# Mutations in a nanobody designed against an SgcJ/EcaC family oxidoreductase

A tryptophan on a β-strand was the most distinctive residue of the target site, on an SgcJ/EcaC family oxidoreductase from Actinomycetota. The binder was a nanobody (VHH), numbered sequentially rather than by an antibody scheme. All structures and binding effects, however plausible, were computed, not measured.

Target: MDEFIGLFREDAIWTTGGGKPLLGRPAIAEFTAKVLPGAMRDGTVTYEVVHVLFIRPDVAAVKVRQRYLTVDGELTGEGSPMYVMSKENGRWLLTANQNTVVAAD

Starting binder: QVKLEESGGGLVQAGGSLRLSCAASGRTSIIDRMGWFRQTPGKERELVAAIGRSGGNTHYADSVKGRFTISRDNAKSTVYLQMNSLKPEDTAVYYCAAYDRPRLELYWGPGTQVTVSS

The predicted pose of the binder on its target:
Amino acid sequence: MDEFIGLFREDAIWTTGGGKPLLGRPAIAEFTAKVLPGAMRDGTVTYEVVHVLFIRPDVAAVKVRQRYLTVDGELTGEGSPMYVMSKENGRWLLTANQNTVVAAD
Amino acid sequence: QVKLEESGGGLVQAGGSLRLSCAASGRTSIIDRMGWFRQTPGKERELVAAIGRSGGNTHYADSVKGRFTISRDNAKSTVYLQMNSLKPEDTAVYYCAAYDRPRLELYWGPGTQVTVSS
Repeated sequence: MDEFIGLFREDAIWTTGGGKPLLGRPAIAEFTAKVLPGAMRDGTVTYEVVHVLFIRPDVAAVKVRQRYLTVDGELTGEGSPMYVMSKENGRWLLTANQNTVVAAD
Repeated sequence: QVKLEESGGGLVQAGGSLRLSCAASGRTSIIDRMGWFRQTPGKERELVAAIGRSGGNTHYADSVKGRFTISRDNAKSTVYLQMNSLKPEDTAVYYCAAYDRPRLELYWGPGTQVTVSS
């Protein structure tokens, strides 16, 4: 939990796949504590970097494909987030995370 | 979306049993975990039991371990809560919940009342 929250810059924006906007690290932390309890969560998520666009040497937009898998490896959903990342004191941090749920056809 | 509908609640004497059912309809293919929460007046909903999509990876609140059993029939898109050795403290509105992991959202049923009399 603390490591996940530490990936976000203090003023980061996260819009979830459900469209909920979370403004700033305190809001992100509160949401994850309420929504991501271990008891209602299982399985894994895999991440594939699809494309990296450098806006500046220290600012990048990163297109990612997420696949949500059960503990038995069954695919239950996909996400298509755009991450905006900024390099701060030698570390890349998530400044914005705009997620989109991929419709199953 | 996903629609959840509970059934099986009612009045029962202490020491008795009830079986709750929750039928899911709509886009059920996106549901990962399902579970049961309960709420008494003036308190927040608390997790009672949860079950994974495959029917394994179960979880129970300490207060119900050994008395309640959660199970799932994916062919019917239904989750069950077998409640044995009921106590007056188990009196609450019981809510079925389904987790949509990509959206990070819980979908809720309207709830069913369980009342355990001494």

The binder's CDR3 loop lay across target Trp14, Phe31 and Tyr68, while CDR1 and CDR2 met the acidic target residues Asp42, Asp72 and Glu74. Each variant was built on and compared with the best design so far, the incumbent. Mutated residues always belong to the binder.

## Asp32Tyr + His59Lys + Arg101Phe

Asp32 lay near the like charge of target Asp42, His59 packed against target Ala39, and Arg101 rested on target Tyr68 while hydrogen-bonding to nearby backbone. The predicted result of replacing all three was a loss of binding. No reliable pose emerged. Phenylalanine cannot make those hydrogen bonds, but its effect was not isolated.

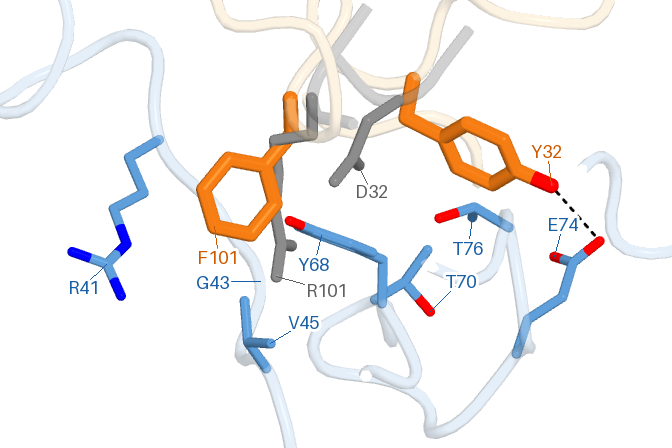
Arg101Phe and Asp32Tyr near target Gly43, Tyr68 and Thr70, with old side chains gray, new ones orange and target residues blue. Throughout, dashed lines are the polar contacts of just the one model drawn; a bond that most other predictions lack is treated as absent in the text.

## Leu104Tyr

Leu104 nestled among target Trp14, Thr16, Phe31 and Leu36. With tyrosine, the binder was expected to bind less avidly than the incumbent. The ring kept these partners except Thr16, and binder Arg101 lost its hydrogen bond to target Leu69. A bulky, rigid side chain may have unseated the loop.

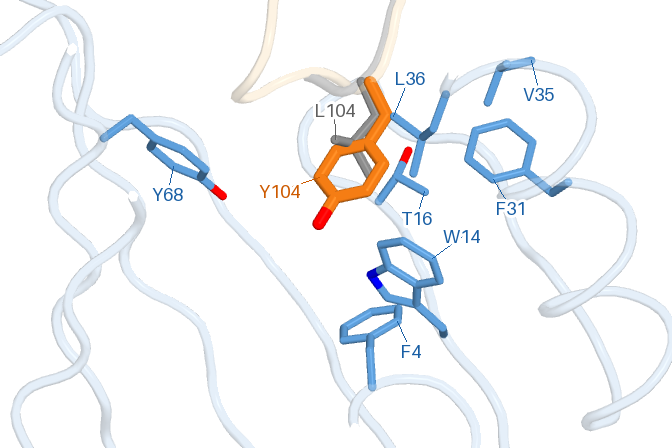
Leu104Tyr beside target Trp14, Thr16, Phe31 and Leu36.

## Pro102Leu + Arg103Ile + Leu104Asp

These CDR3 residues covered target Tyr68, Val101, Gly17, Gly18 and the Trp14 patch. Changing them together was predicted to hurt binding, and the model could not place the binder confidently. A short, charged aspartate against a nonpolar surface was one possible cause.

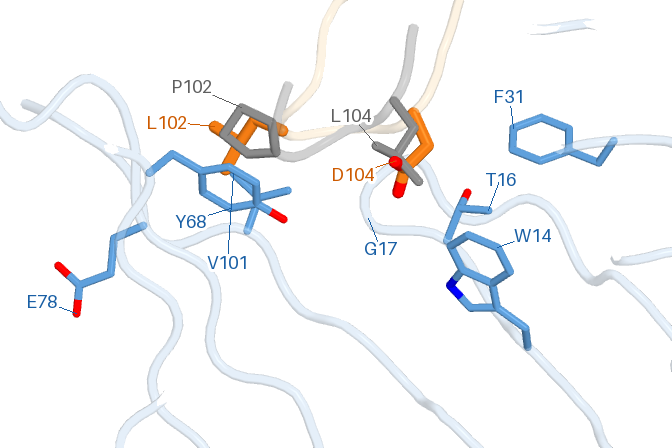
Pro102Leu and Leu104Asp near target Trp14, Phe31, Tyr68 and Val101.

## Arg33Pro + Gly35Lys + Leu104Lys

Arg33 formed a salt bridge with target Asp42, Gly35 grazed target Met40, and Leu104 occupied the Trp14 patch. The modelled variant engaged the target far less strongly than the incumbent, with no dependable pose. Proline removed the bridging charge and may also have distorted the backbone.

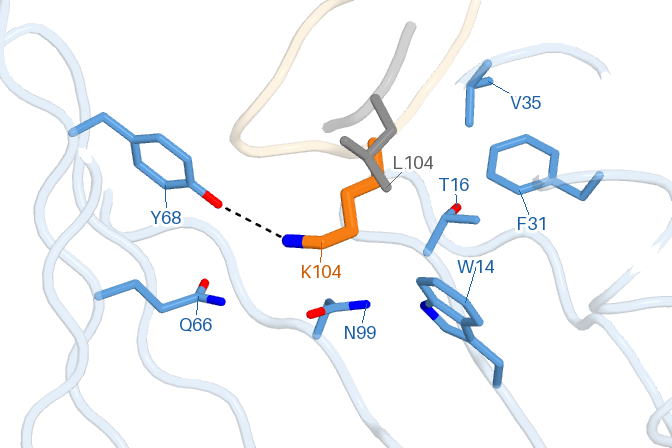
Leu104Lys near target Trp14, Thr16 and Phe31.

## Glu105Gly

Glu105 only brushed target Gly18. Glycine appeared, in the prediction, to impair binding and left the pose uncertain. The contacts did not explain this, although glycine could have loosened CDR3.

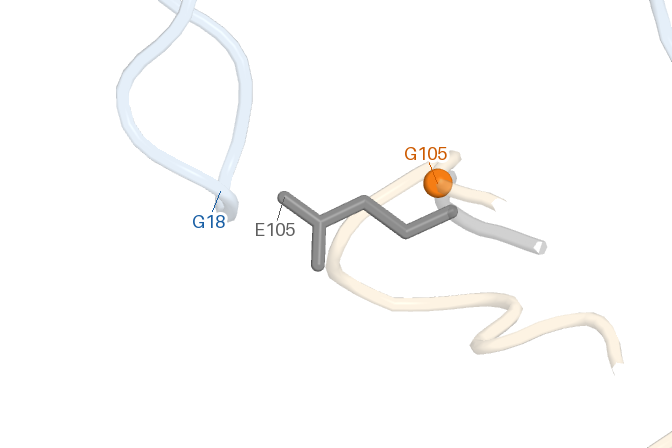
Glu105Gly beside target Gly18.

## Asn57Gln + Arg101Lys + Leu104Tyr

Asn57 hydrogen-bonded to target Asp42, Arg101 to the backbone of target Asp42, Thr44 and Leu69, and Leu104 lay against target Trp14. The predicted call was sharply reduced binding, without a trustworthy pose. Leu104Tyr alone had cost less, suggesting that the other mutations, though conservative, upset hydrogen-bond geometry.

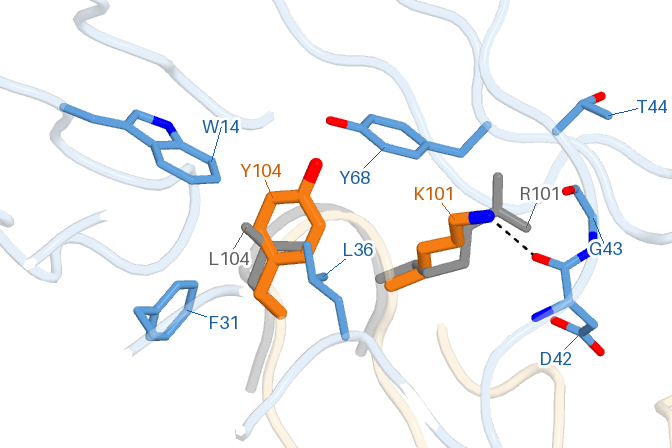
Arg101Lys and Leu104Tyr near target Trp14, Phe31, Asp42 and Tyr68.

## Ile30Ser

Ile30, in CDR1, made marginal contact with target Thr76. The predicted result of substituting serine was improved binding. Serine's contact was equally faint, but binder Asp32 now packed against target Thr70. The smaller side chain may have let the loop settle closer. This variant became the incumbent.

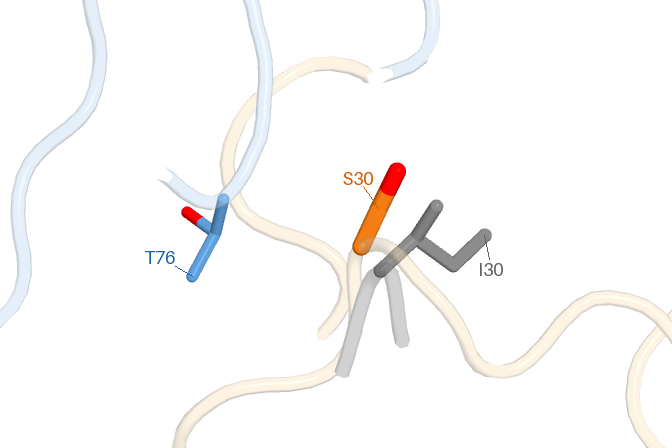
Ile30Ser beside target Thr76.

## Asp32Asn + Arg101Trp + Pro102Val

Asp32 touched target Thr70, Arg101 bonded to target backbone beside Tyr68, and Pro102 lay on target Tyr68, Gly77 and Val101. The variant was expected to bind more avidly than the incumbent, and was carried forward.

Asn32 hydrogen-bonded to the backbone of target Asp42, and Val102 kept proline's partners. Trp101 spread over target Gly43, Thr44, Tyr68 and Leu69 and hydrogen-bonded to Thr76. Binder Ser30 gained a bond to the Thr76 backbone, while binder Arg33 and Phe37 left target Met40. Removing a negative charge near Asp42 and adding a broad ring with a hydrogen-bond donor could both have helped, but neither was tested alone.

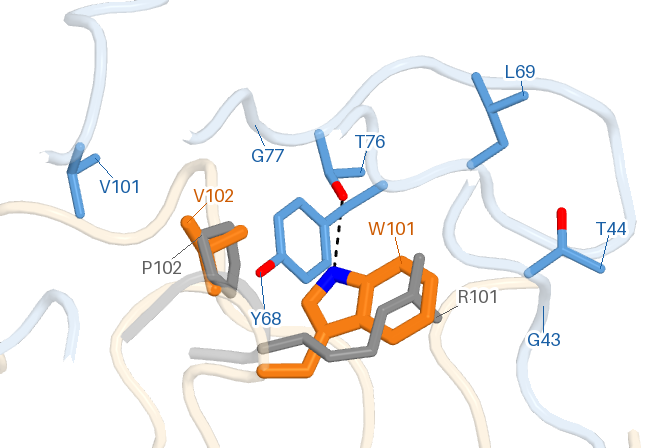
Arg101Trp and Pro102Val against target Gly43, Tyr68, Thr76 and Val101.

## Arg27Asn + His59Phe + Val102Ile

Arg27 skimmed target Asp105, His59 now rested on target Pro37, and Val102 lay between target Tyr68 and Val101. The combination was predicted to hurt binding severely, and no convincing pose was found. The larger side chains at 59 or 102 may have crowded the interface.

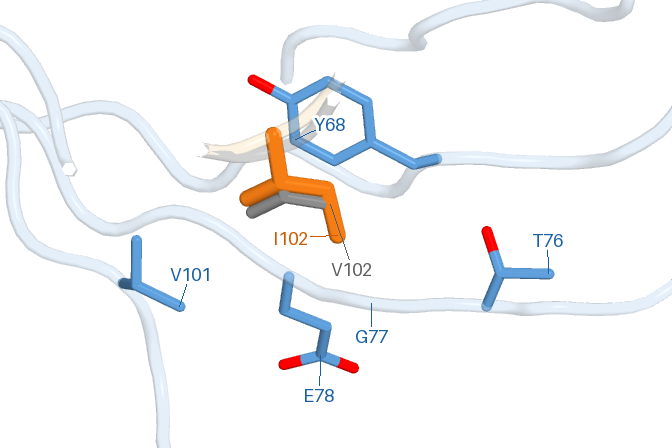
Val102Ile near target Tyr68, Gly77 and Val101.

## Ser30Ile

Ser30 hydrogen-bonded to the backbone of target Thr76. With isoleucine restored, the modelled binder engaged the target far less strongly than the incumbent and had no secure pose. The penalty exceeded serine's original benefit, perhaps because the interface had come to rely on its hydroxyl.

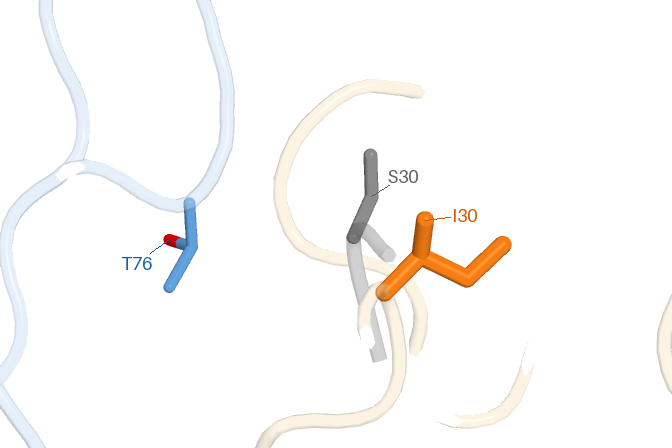
Ser30Ile beside target Thr76.

## Arg33Leu + Ser54Ile + Arg103Ile

Arg33 paired with target Asp42, Ser54 hydrogen-bonded to target Asp72, and Arg103 ran along target Gly17 and Gly18. The mutations appeared to impair predicted binding greatly, leaving the pose unresolved. Aliphatic side chains were probably poor partners for the aspartates.

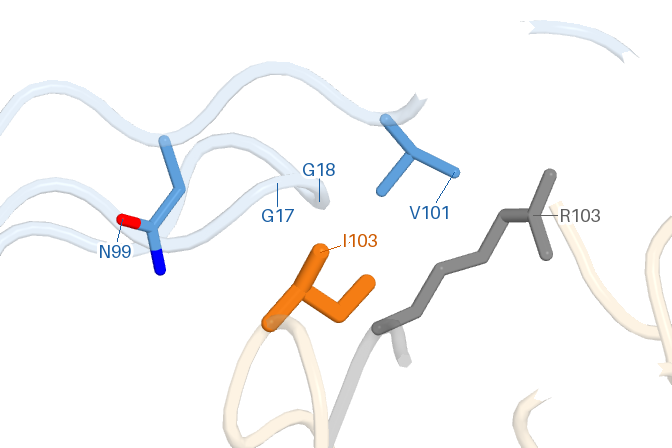
Arg103Ile near target Gly17, Gly18 and Val101.

## Ser29Phe + Asn57His + Val102Ile

Ser29 hydrogen-bonded to target Asp105, Asn57 to target Gly38, Arg41 and Asp42, and Val102 sat against target Tyr68. The predicted call was a large reduction in binding, with no credible pose. Disrupted hydrogen bonds or crowding at 102 could have been responsible.

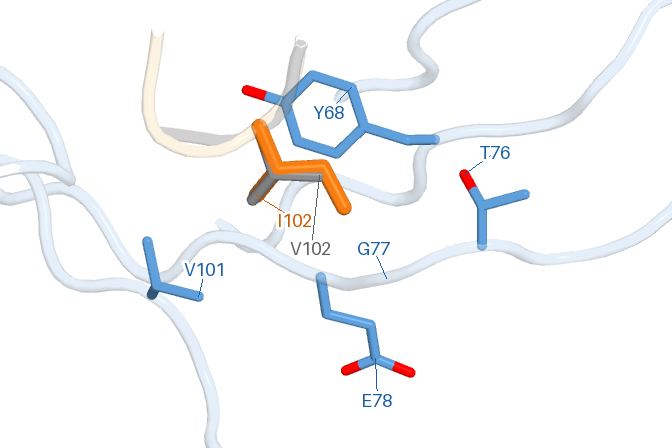
Val102Ile beside target Tyr68, Glu78 and Val101.

## Arg53Asn + Ser54Gly + Leu104Gly

Arg53 formed a salt bridge with target Glu74, Ser54 bonded to target Asp72, and Leu104 covered the Trp14 patch. The predicted result was a large loss of binding. Asn53 scarcely reached target Thr70, Gly54 held no stable contact, and Gly104 only grazed target Thr16 and Phe31. Binder Ser30 and Asn32 also lost their hydrogen bonds. Shortening these side chains apparently weakened polar and nonpolar anchors together.

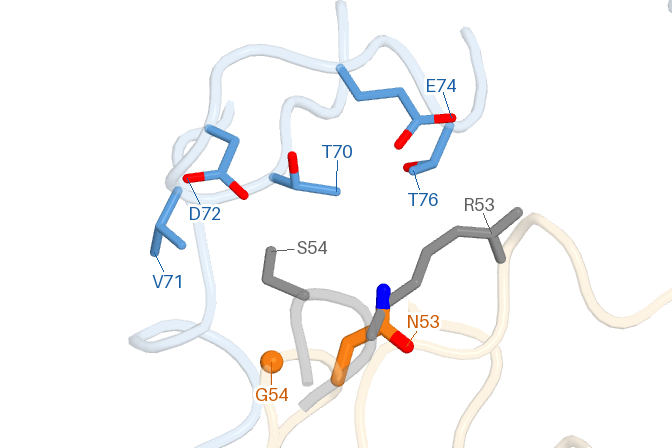
Arg53Asn and Ser54Gly near target Thr70, Asp72 and Glu74.

## Arg53Glu + Val102Leu + Leu106Lys

Arg53 paired with target Glu74, Val102 contacted target Tyr68, and Leu106 packed against target Leu36. The variant was expected to bind far less avidly than the incumbent and could not be placed reliably. Glutamate facing Glu74 would likely be repelled, and lysine is a poorer match for Leu36.

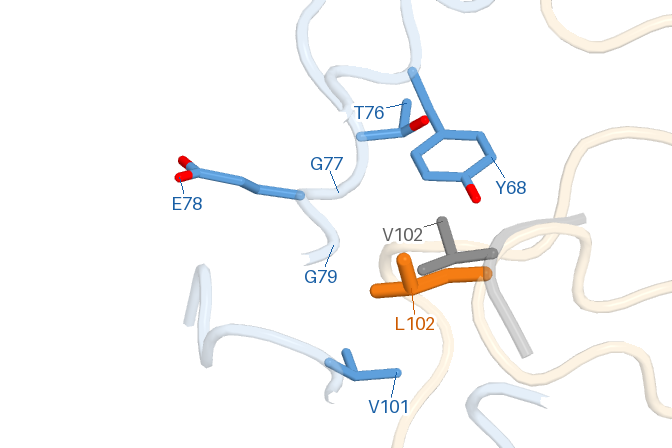
Val102Leu near target Tyr68, Gly77 and Val101, with the variant laid onto the earlier design's pose.

## Arg33Val

Arg33 lay along target Leu36 to Ala39, hydrogen-bonding to the Pro37 backbone and pairing with Asp42. Valine was predicted to hurt binding severely. It merely brushed target Gly38, and binder Ser30 lost its bond to target Thr76. A new backbone bond from binder Arg53 to target Asp42 did not compensate. This single mutation suggested that arginine's reach and charge were central.

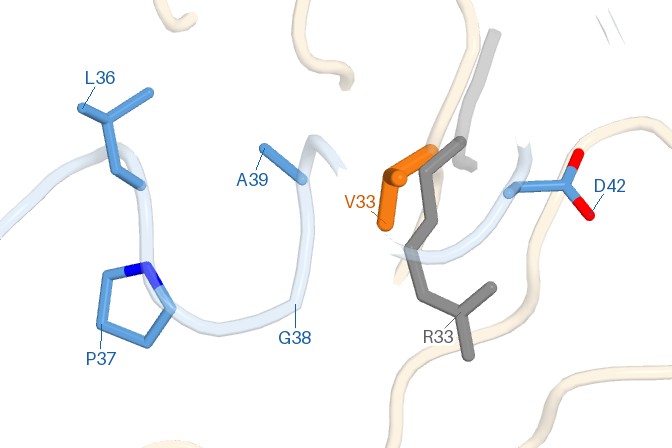
Arg33Val beside target Pro37, Gly38 and Asp42.

## Gly52Ala + His59Gln + Leu104Arg

Gly52 lightly touched target Asp42, His59 lay on target Pro37, and Leu104 contacted target Trp14, Thr16 and Phe31. The modelled variant engaged the target more strongly than the incumbent and replaced it.

Ala52 packed against Asp42, Gln59 stayed on Pro37, and Arg104 lay against Trp14 and Phe31. Binder Phe37 and Ala97 gained contacts with target Pro37 and Leu36, respectively, while binder Val102 left target Gly77. Alanine may have filled a small gap, and arginine can form cation–π interactions with aromatic rings, but their contributions were not separated.

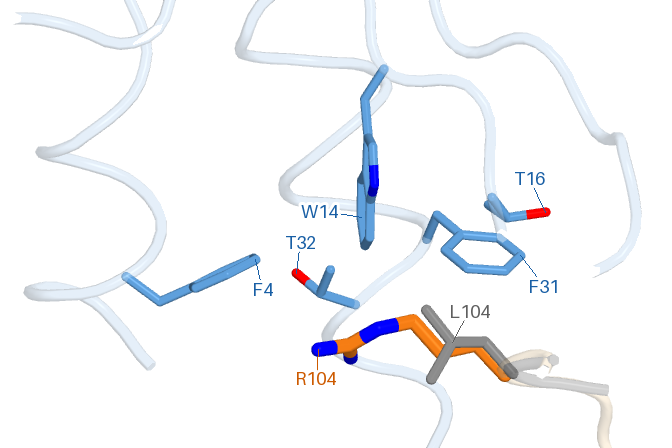
Leu104Arg beside target Trp14, Thr16 and Phe31.

## What the predictions favored

The best design carried Ile30Ser + Asp32Asn + Gly52Ala + His59Gln + Arg101Trp + Pro102Val + Leu104Arg. It had a confidently modelled interface and was predicted to bind far better than the starting design.

Final binder: QVKLEESGGGLVQAGGSLRLSCAASGRTSSINRMGWFRQTPGKERELVAAIARSGGNTQYADSVKGRFTISRDNAKSTVYLQMNSLKPEDTAVYYCAAYDWVRRELYWGPGTQVTVSS

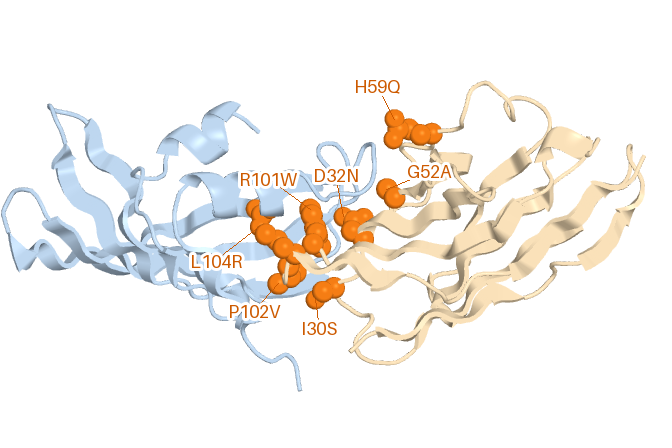
The final complex, with the target pale blue, the binder pale orange and side chains that differ from the start as orange spheres.

The predictions favored positive or neutral polar partners for the target's acidic loops: binder Arg33, Asn32 and Asn57 around Asp42, and binder Arg53 at Glu74. They also favored a small hydrogen-bonding residue at binder position 30, beside target Thr76. Single mutations supported Arg33 and Ser30 most directly.

In CDR3, the preferred arrangement was a broad Trp101 and compact Val102 around target Tyr68, Arg103 along target Gly17 and Gly18, and arginine or leucine at 104 against target Trp14 and Phe31. Binder Phe37, Leu47, Tyr99 and Leu106 supplied nonpolar cover for target Leu36 and Pro37.

The predictions argued against valine at 33, isoleucine at 30, tyrosine at 104 and glycine at 105. Less certainly, since these occurred only in combinations, they disfavored leucine or isoleucine at 102, loss of the positive charge at 53, and aspartate, lysine or glycine at 104.